Designing a minibinder against a CPCC domain protein

A phenylalanine sits one step from the start of the target chain, offering a binder both an aromatic ring and a stretch of loop backbone. The target is a cysteine-rich CPCC domain-containing protein from Hyphomonadaceae, and the site spans its loops, a helix and its C-terminal tail. The binder is a helical protein of 94 residues.

Target sequence: MFKRSTCQCCRLPTLLSSDGFEPCTVCGWDDTRLEDGLTPETAREHLLQNGPANQTAETALSNPARMELIAYAMSVLNGHEKLDSALLESLLLADEMAQDF

Starting binder: SLSAFYKLSPGEQAEVIRKAKAIVPSGEFDDLLSGAVNGRRSPDYLKGRLKITFPFIMEAKAKAKSKKDKEHVQVALRLLSFIAYIVKKRIKAQ

Backbone model:
């Protein structure tokens, strides 16, 4: 059925587009990072060690919906929680609704 | 891609809409989807409707007990996310 695509960096099902140009809302990866000399593997190592650094202009860290999404995503990536797709979807959407798009 | 609602077959699209409408009041997804896809509604109007619709889905998520209801909630969340994505792209394209 209708499903999100998996991000190459964080390996969570965060993507609504398969074109590679929409940044992952959790880790910020998109295929333009390859032009900067980054690989998904290197970006993932940094993500696991330091969390999502420089994903936005740090203004996202003051957003409660954003903080909750990142905390859950990192908890899953670190093995502290099992992935719940419905929970992830609701957190992704709450973050989107909190952004002034 | 499989993530894009437009790339689903007509039958798959109808099934997604049917499942989402089981969770959210009739007409709300039709207006959101038609307005977003066909450009019949302004981004501001659609953003307002998305913010009203999301709490209804979250209430249904909290009440969902059966696997069927949980699936319908998940489908409704994904469809709303797709609509929000379209609206966001339209705003950025202005």
């Amino acid at each position: 059925m209708f499903k999100r695509s998996t991000c190459q960096c964080c390996r969570l099902p965060t993507l609504l587009s398969s074109d590679g140009f929409e940044p992952c809302t959790v880790c910020g990866w998109d295929d333009t990072r390859l032009e900067d000399g980054l690989t998904p593997e290197t970006a993932r190592e940094h993500l696991l060690q330091n969390g999502p650094a420089n994903q936005t202009a740090e203004t996202a860290l003051s957003n409660p919906a954003r903080m909750e999404l990142i905390a859950y995503a990192m908890s899953v990536l670190n093995g502290h929680e099992k992935l719940d797709s419905a929970l992830l979807e609701s957190l992704l959407l709450a973050d989107e609704m909190a952004q002034d798009f | 891609s499989l993530s894009a609602f437009y790339k689903l077959s007509p039958g798959e699209q109808a099934e997604v809409i049917r499942k989402a409408k089981a969770i959210v009041p009739s007409g709300e997804f039709d207006d959101l989807l038609s307005g977003a896809v066909n450009g019949r509604r302004s981004p501001d109007y659609l953003k307002g409707r998305l913010k009203i619709t999301f709490p209804f889905i979250m209430e249904a998520k909290a009440k969902a007990k059966s696997k069927k209801d949980k699936e319908h909630v998940q489908v409704a969340l994904r469809l709303l996310s797709f609509i929000a994505y379209i609206v966001k792209k339209r705003i950025k394209a202005q």

All structures and outcomes here come from prediction rather than measurement, so real binding may differ. Each trial makes one or more replacements in the current lead, the best binder so far, and is judged against it.

1. p.Ser3Ala + p.Arg78Glu is likely a wash. Ala3 gives up serine's hold on the target's Lys3 and Leu16. Glu78 still touches the target's Phe2 but loses arginine's hydrogen bond to that backbone. New contacts with the target helix, at Ser85, Ala86 and Ser90, may compensate. The starting design remains the lead.

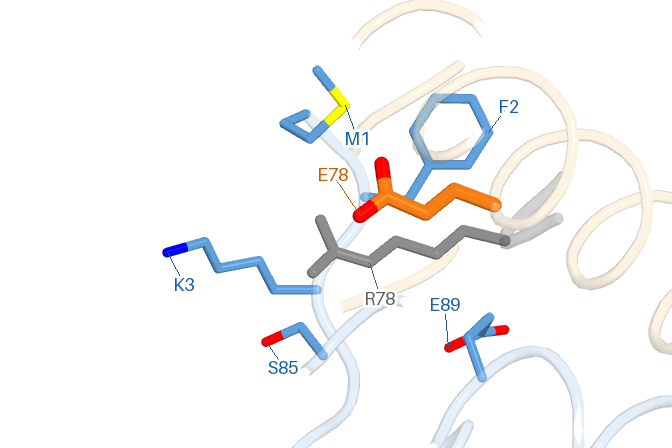
Position 78 in p.Arg78Glu near target Met1, Phe2, Lys3, Ser85 and Glu89, with the old side chain gray, the new one orange and target residues blue. Here and below, any dashes link polar atoms that lie close in one sampled model; some don't hold up in repeat predictions, and the text doesn't count them.

2. Computed for p.Phe54Ile: weaker binding. In the binder's fourth helix, Phe54 lies across the target's Leu93, Ala94 and Met97. Isoleucine is also hydrophobic, but its shorter, branched shape may fit poorly, and the variant has no reliable placement.

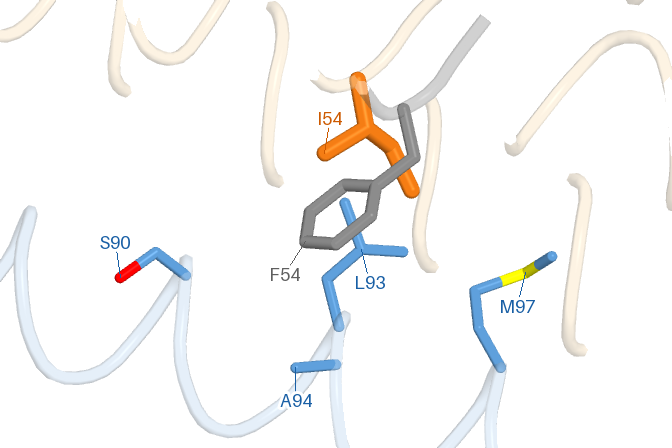
The p.Phe54Ile site with target Ser90, Leu93, Ala94 and Met97.

3. With p.Phe5Met, the binder likely ranks alongside the current lead. Flexible methionine in the first helix settles against the target's Phe2, which the old ring only grazes. The closer contact brings no clear gain and is not kept.

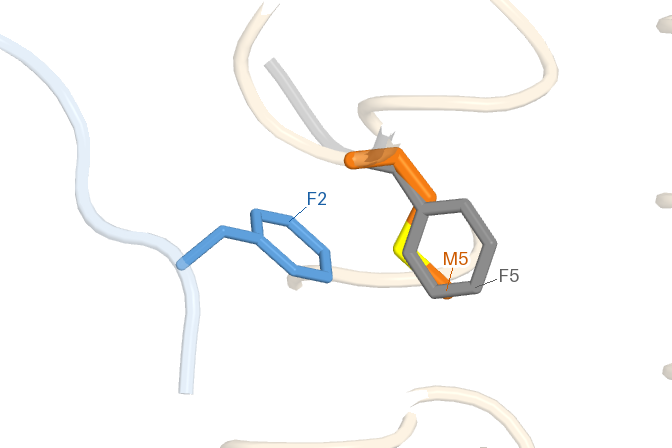
The p.Phe5Met site beside target Phe2.

4. For the p.Arg78Ala + p.Lys88Ser variant, predicted affinity falls sharply. Both long, positive side chains in the fifth helix become stubs. Arg78 can no longer bond to the target's Phe2 backbone, nor Lys88 pair with its Glu96. The docking becomes uncertain, and neither replacement can be singled out.

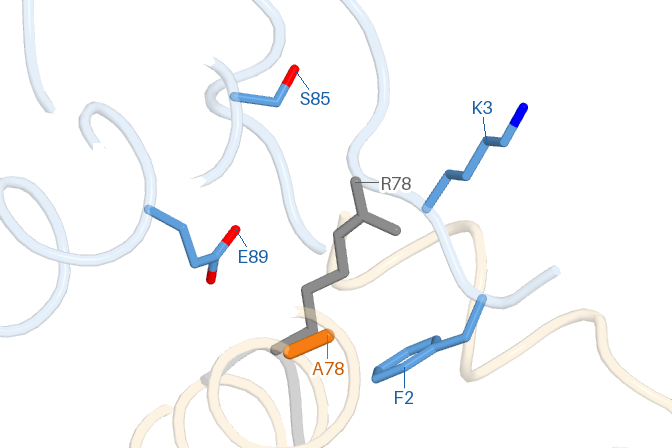
The p.Arg78Ala site, overlaid on the earlier design's pose, with target Phe2, Lys3, Ser85 and Glu89.

5. The affinity of the p.Phe54Tyr + p.Arg78Glu variant is estimated to be lower than the current lead's. Tyrosine brings a hydroxyl to the target's hydrophobic patch around Leu93, while glutamate reverses a charge near its Glu89. Either could matter, and no dependable pose emerges to say which.

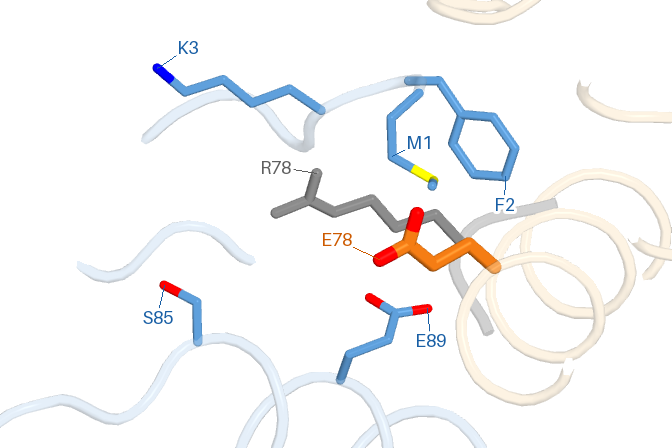
The p.Arg78Glu site with target Met1, Phe2, Lys3, Ser85 and Glu89.

6. p.Leu2Trp likely makes little difference. Leu2 only brushes the target's Phe2 and Lys3, whereas Trp2 rests against its Ser17 and Asp19, with a backbone hydrogen bond to Ser17. The binder's tip seems to tolerate bulk without profiting from it, and the lead stands.

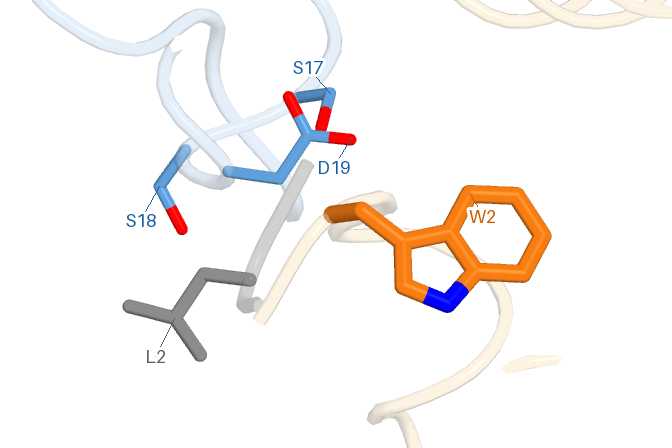
The p.Leu2Trp site, with the old binder overlaid on the new pose, near target Ser17, Ser18 and Asp19.

7. Computed for p.Phe54Gln: much tighter binding. Glutamine keeps only the target's Leu93 from the patch that phenylalanine covers. Elsewhere, binder Lys88 gains a hydrogen bond to the target's Glu96 backbone, and binder Ser81 loses one to Glu89. These contacts do not explain so large a gain. The variant becomes the current lead.

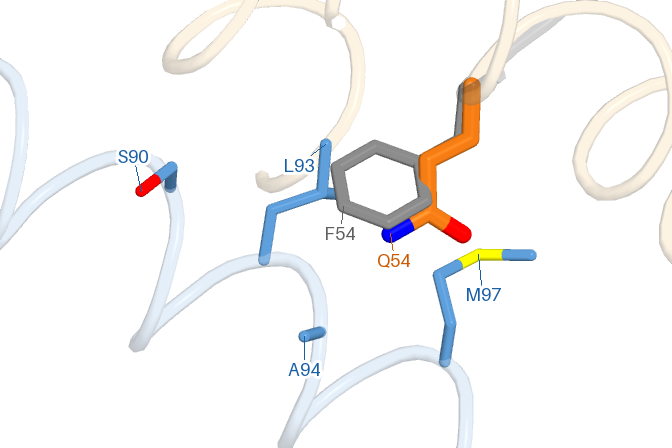
The p.Phe54Gln site with target Ser90, Leu93, Ala94 and Met97.

8. With p.Leu79Arg + p.Tyr85His, the binder likely ranks far below the current lead. In the lead, Leu79 touches the target's Phe2, and Tyr85 its Leu16 and Glu22. A charge at one position and a smaller ring at the other may disrupt this packing, but the variant cannot be placed with confidence.

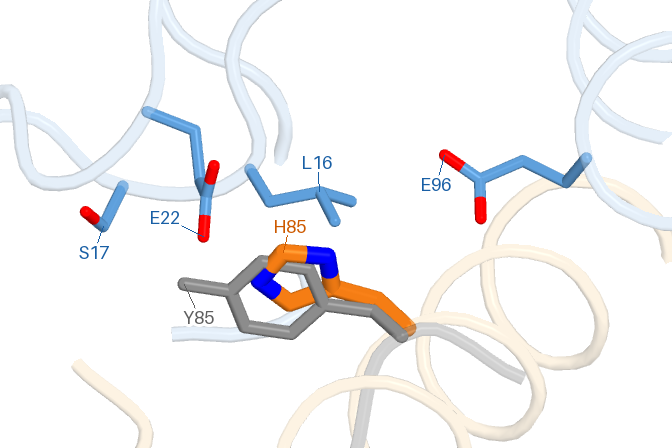
The p.Tyr85His site with target Leu16, Ser17, Glu22 and Glu96.

9. For the p.Arg78Tyr variant, modelled affinity falls. Tyrosine reaches further along the target, adding Arg4 and Leu16 and bonding to the Leu16 backbone. However, it forfeits the hydrogen bond to target Phe2 and the salt bridge that Arg78 now makes with target Glu89. Broader contact seems a poor substitute for those polar links.

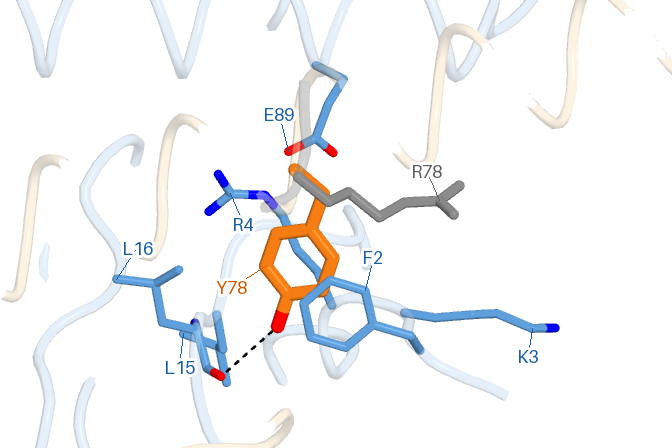
The p.Arg78Tyr site with target Phe2, Lys3, Arg4, Leu15, Leu16 and Glu89.

10. The p.Arg78Glu variant's affinity is estimated to be far lower than the current lead's. No convincing pose remains, plausibly because an acid now faces the target's Glu89 in place of a salt bridge. Trial 1 tolerates this replacement, but alongside another, and in a design without that bridge.

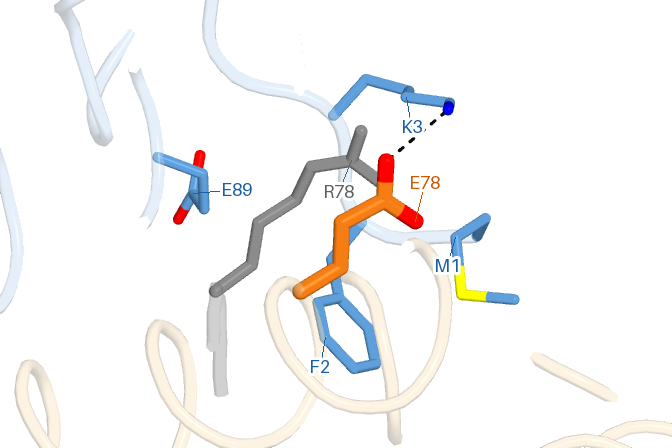
The p.Arg78Glu site with target Met1, Phe2, Lys3 and Glu89.

11. p.Leu79Asn is likely a major setback. A small polar amide replaces the leucine against the target's Phe2, and the binding mode becomes unclear. Position 79 appears to need hydrophobic character, which would also fit trial 8.

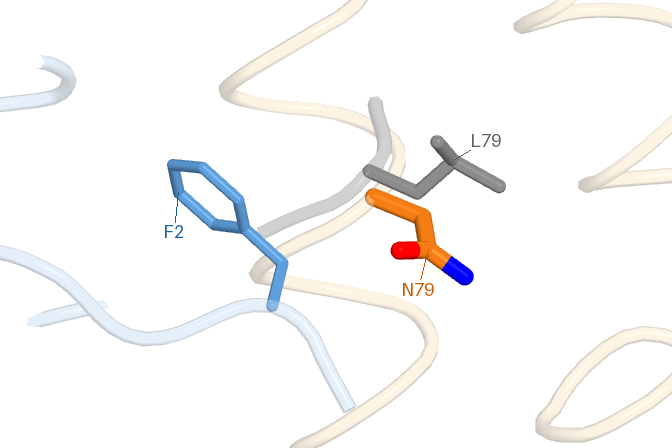
The p.Leu79Asn site beside target Phe2.

12. Computed for p.Leu50Glu: much weaker binding. Leu50 nestles against the target's Met97 and Phe101. A carboxylate is probably costly to bury between these nonpolar side chains, near an already acidic tail, and the variant finds no trustworthy placement.

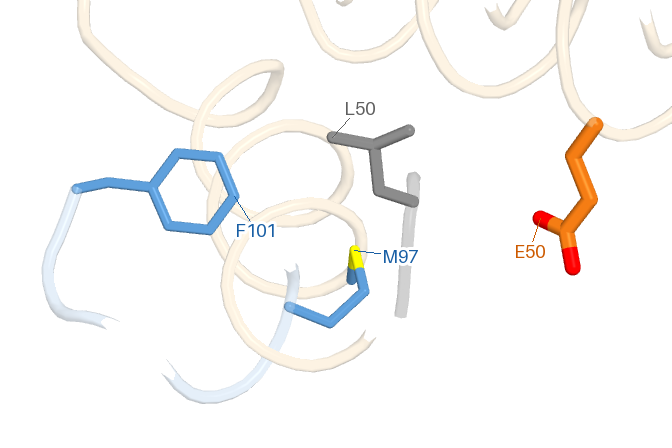
The p.Leu50Glu site, overlaid on the earlier design's pose, with target Met97 and Phe101.

13. With p.Met58Ala, the binder likely ranks well below the current lead. Met58 leans on the target's Ser90, and the docking is uncertain without it. That modest contact hardly explains the drop, so methionine may also support the binder's own fold.

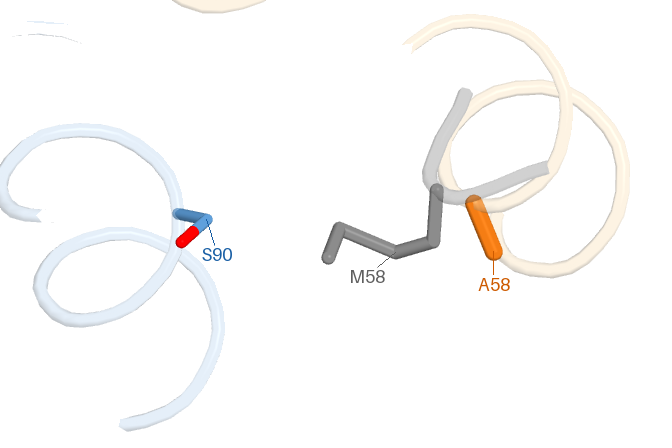
The p.Met58Ala site, overlaid on the earlier design's pose, with target Ser90.

14. For the p.Phe82Tyr variant, expected affinity stays level. Both rings only skim the target's Phe2 and Leu16, so the added hydroxyl apparently has little to gain or disturb. The lead is unchanged.

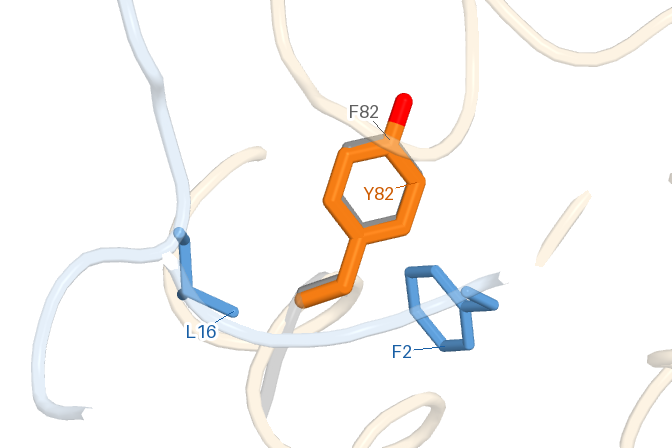
The p.Phe82Tyr site with target Phe2 and Leu16.

15. The affinity of the p.Arg78Met + p.Leu79Asn variant is estimated to be far below the current lead's. Methionine cannot form a salt bridge with the target's Glu89, asparagine removes hydrophobic contact with its Phe2, and the pose is unresolved. Asn79 alone fares similarly, so methionine's share is unknown.

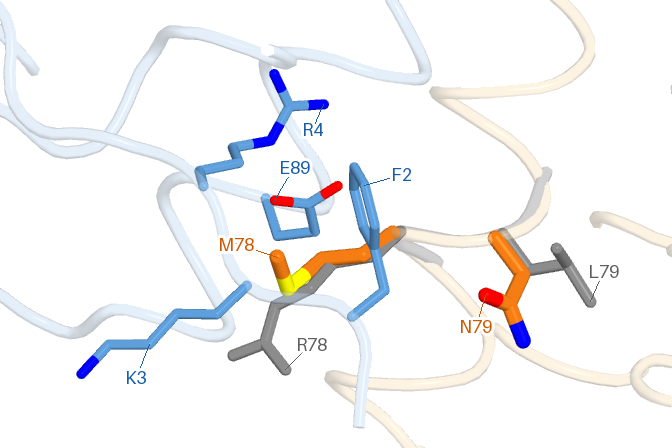
The p.Arg78Met + p.Leu79Asn sites with target Phe2, Lys3, Arg4 and Glu89.

16. p.Leu77Glu is likely an improvement. Leu77 simply rests on the target's Glu89 and Ser90, whereas Glu77 hydrogen bonds to Ser90 and touches Leu93. Binder Lys61 also gains a bond to that serine. These polar links seem to outweigh contacts lost at binder positions 51, 54 and 58, and the variant takes the lead.

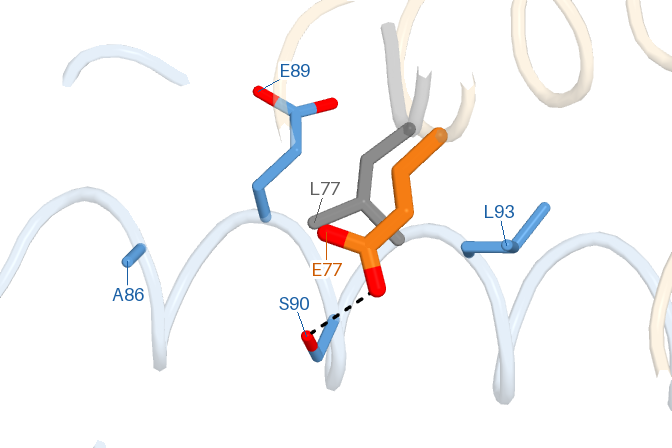
The p.Leu77Glu site with target Ala86, Glu89, Ser90 and Leu93.

17. Computed for p.Gln54Phe + p.Ala84Leu: tighter binding. Gln54, by now touching only the target's Met97, reverts to a ring that also covers Leu93 and Ala94. Leu84 extends alanine's contact with target Phe101 to Leu16, Glu96 and Met97. The pose shifts, and binder Ser1 pairs backbones with target Met1 and Lys3. Fuller hydrophobic packing may explain the gain, though the credit cannot be divided. Both replacements are carried forward.

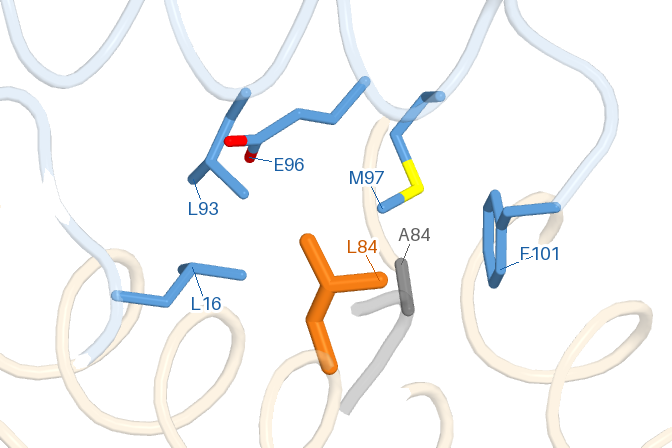
The p.Ala84Leu site with target Leu16, Leu93, Glu96, Met97 and Phe101.

18. With p.Arg78Glu, the binder likely ranks below the current lead. Glu78 stays against the target's Phe2 but loses the backbone hydrogen bond, the Lys3 contact and the Glu89 salt bridge. New hydrogen bonds from binder Lys61 and Ser81 apparently cannot make up the difference.

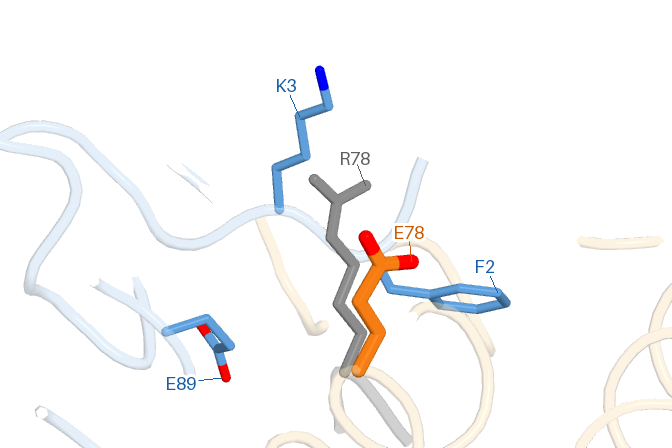
The p.Arg78Glu site with target Phe2, Lys3 and Glu89.

The best design is the one from trial 17, predicted to bind far better than the start and with a confidently modelled interface. Since position 54 returns to phenylalanine, its net change is just p.Leu77Glu + p.Ala84Leu.

Final binder: SLSAFYKLSPGEQAEVIRKAKAIVPSGEFDDLLSGAVNGRRSPDYLKGRLKITFPFIMEAKAKAKSKKDKEHVQVAERLLSFILYIVKKRIKAQ

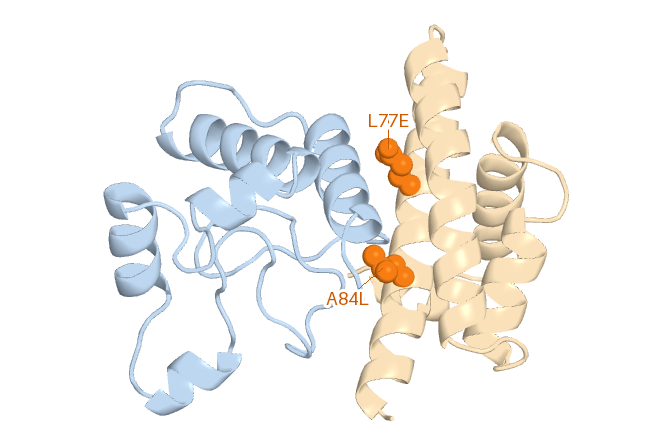
The whole final complex, with the target pale blue, the binder pale orange and side chains that differ from the start as orange spheres.

For this target, the predictions favor a hydrophobic center with well-placed polar partners. Binder Leu50 covers the target's Met97 and Phe101, joined by Leu84, whose benefit is seen only together with Phe54. Position 54 depends on context: glutamine does best in the starting design, phenylalanine works with Glu77 and Leu84, and isoleucine fares poorly.

Among the polar positions, the predictions favor binder Arg78, linking the target's Phe2 backbone to its Glu89, and binder Glu77, bonding to the target's Ser90. They also support keeping Met58 and Leu79. They argue against an acid at binder position 50, a small polar residue at 79, alanine at 58, and glutamate or tyrosine at 78 once the salt bridge is in place. The changes tried at peripheral positions 2, 5 and 82 bring no predicted gain.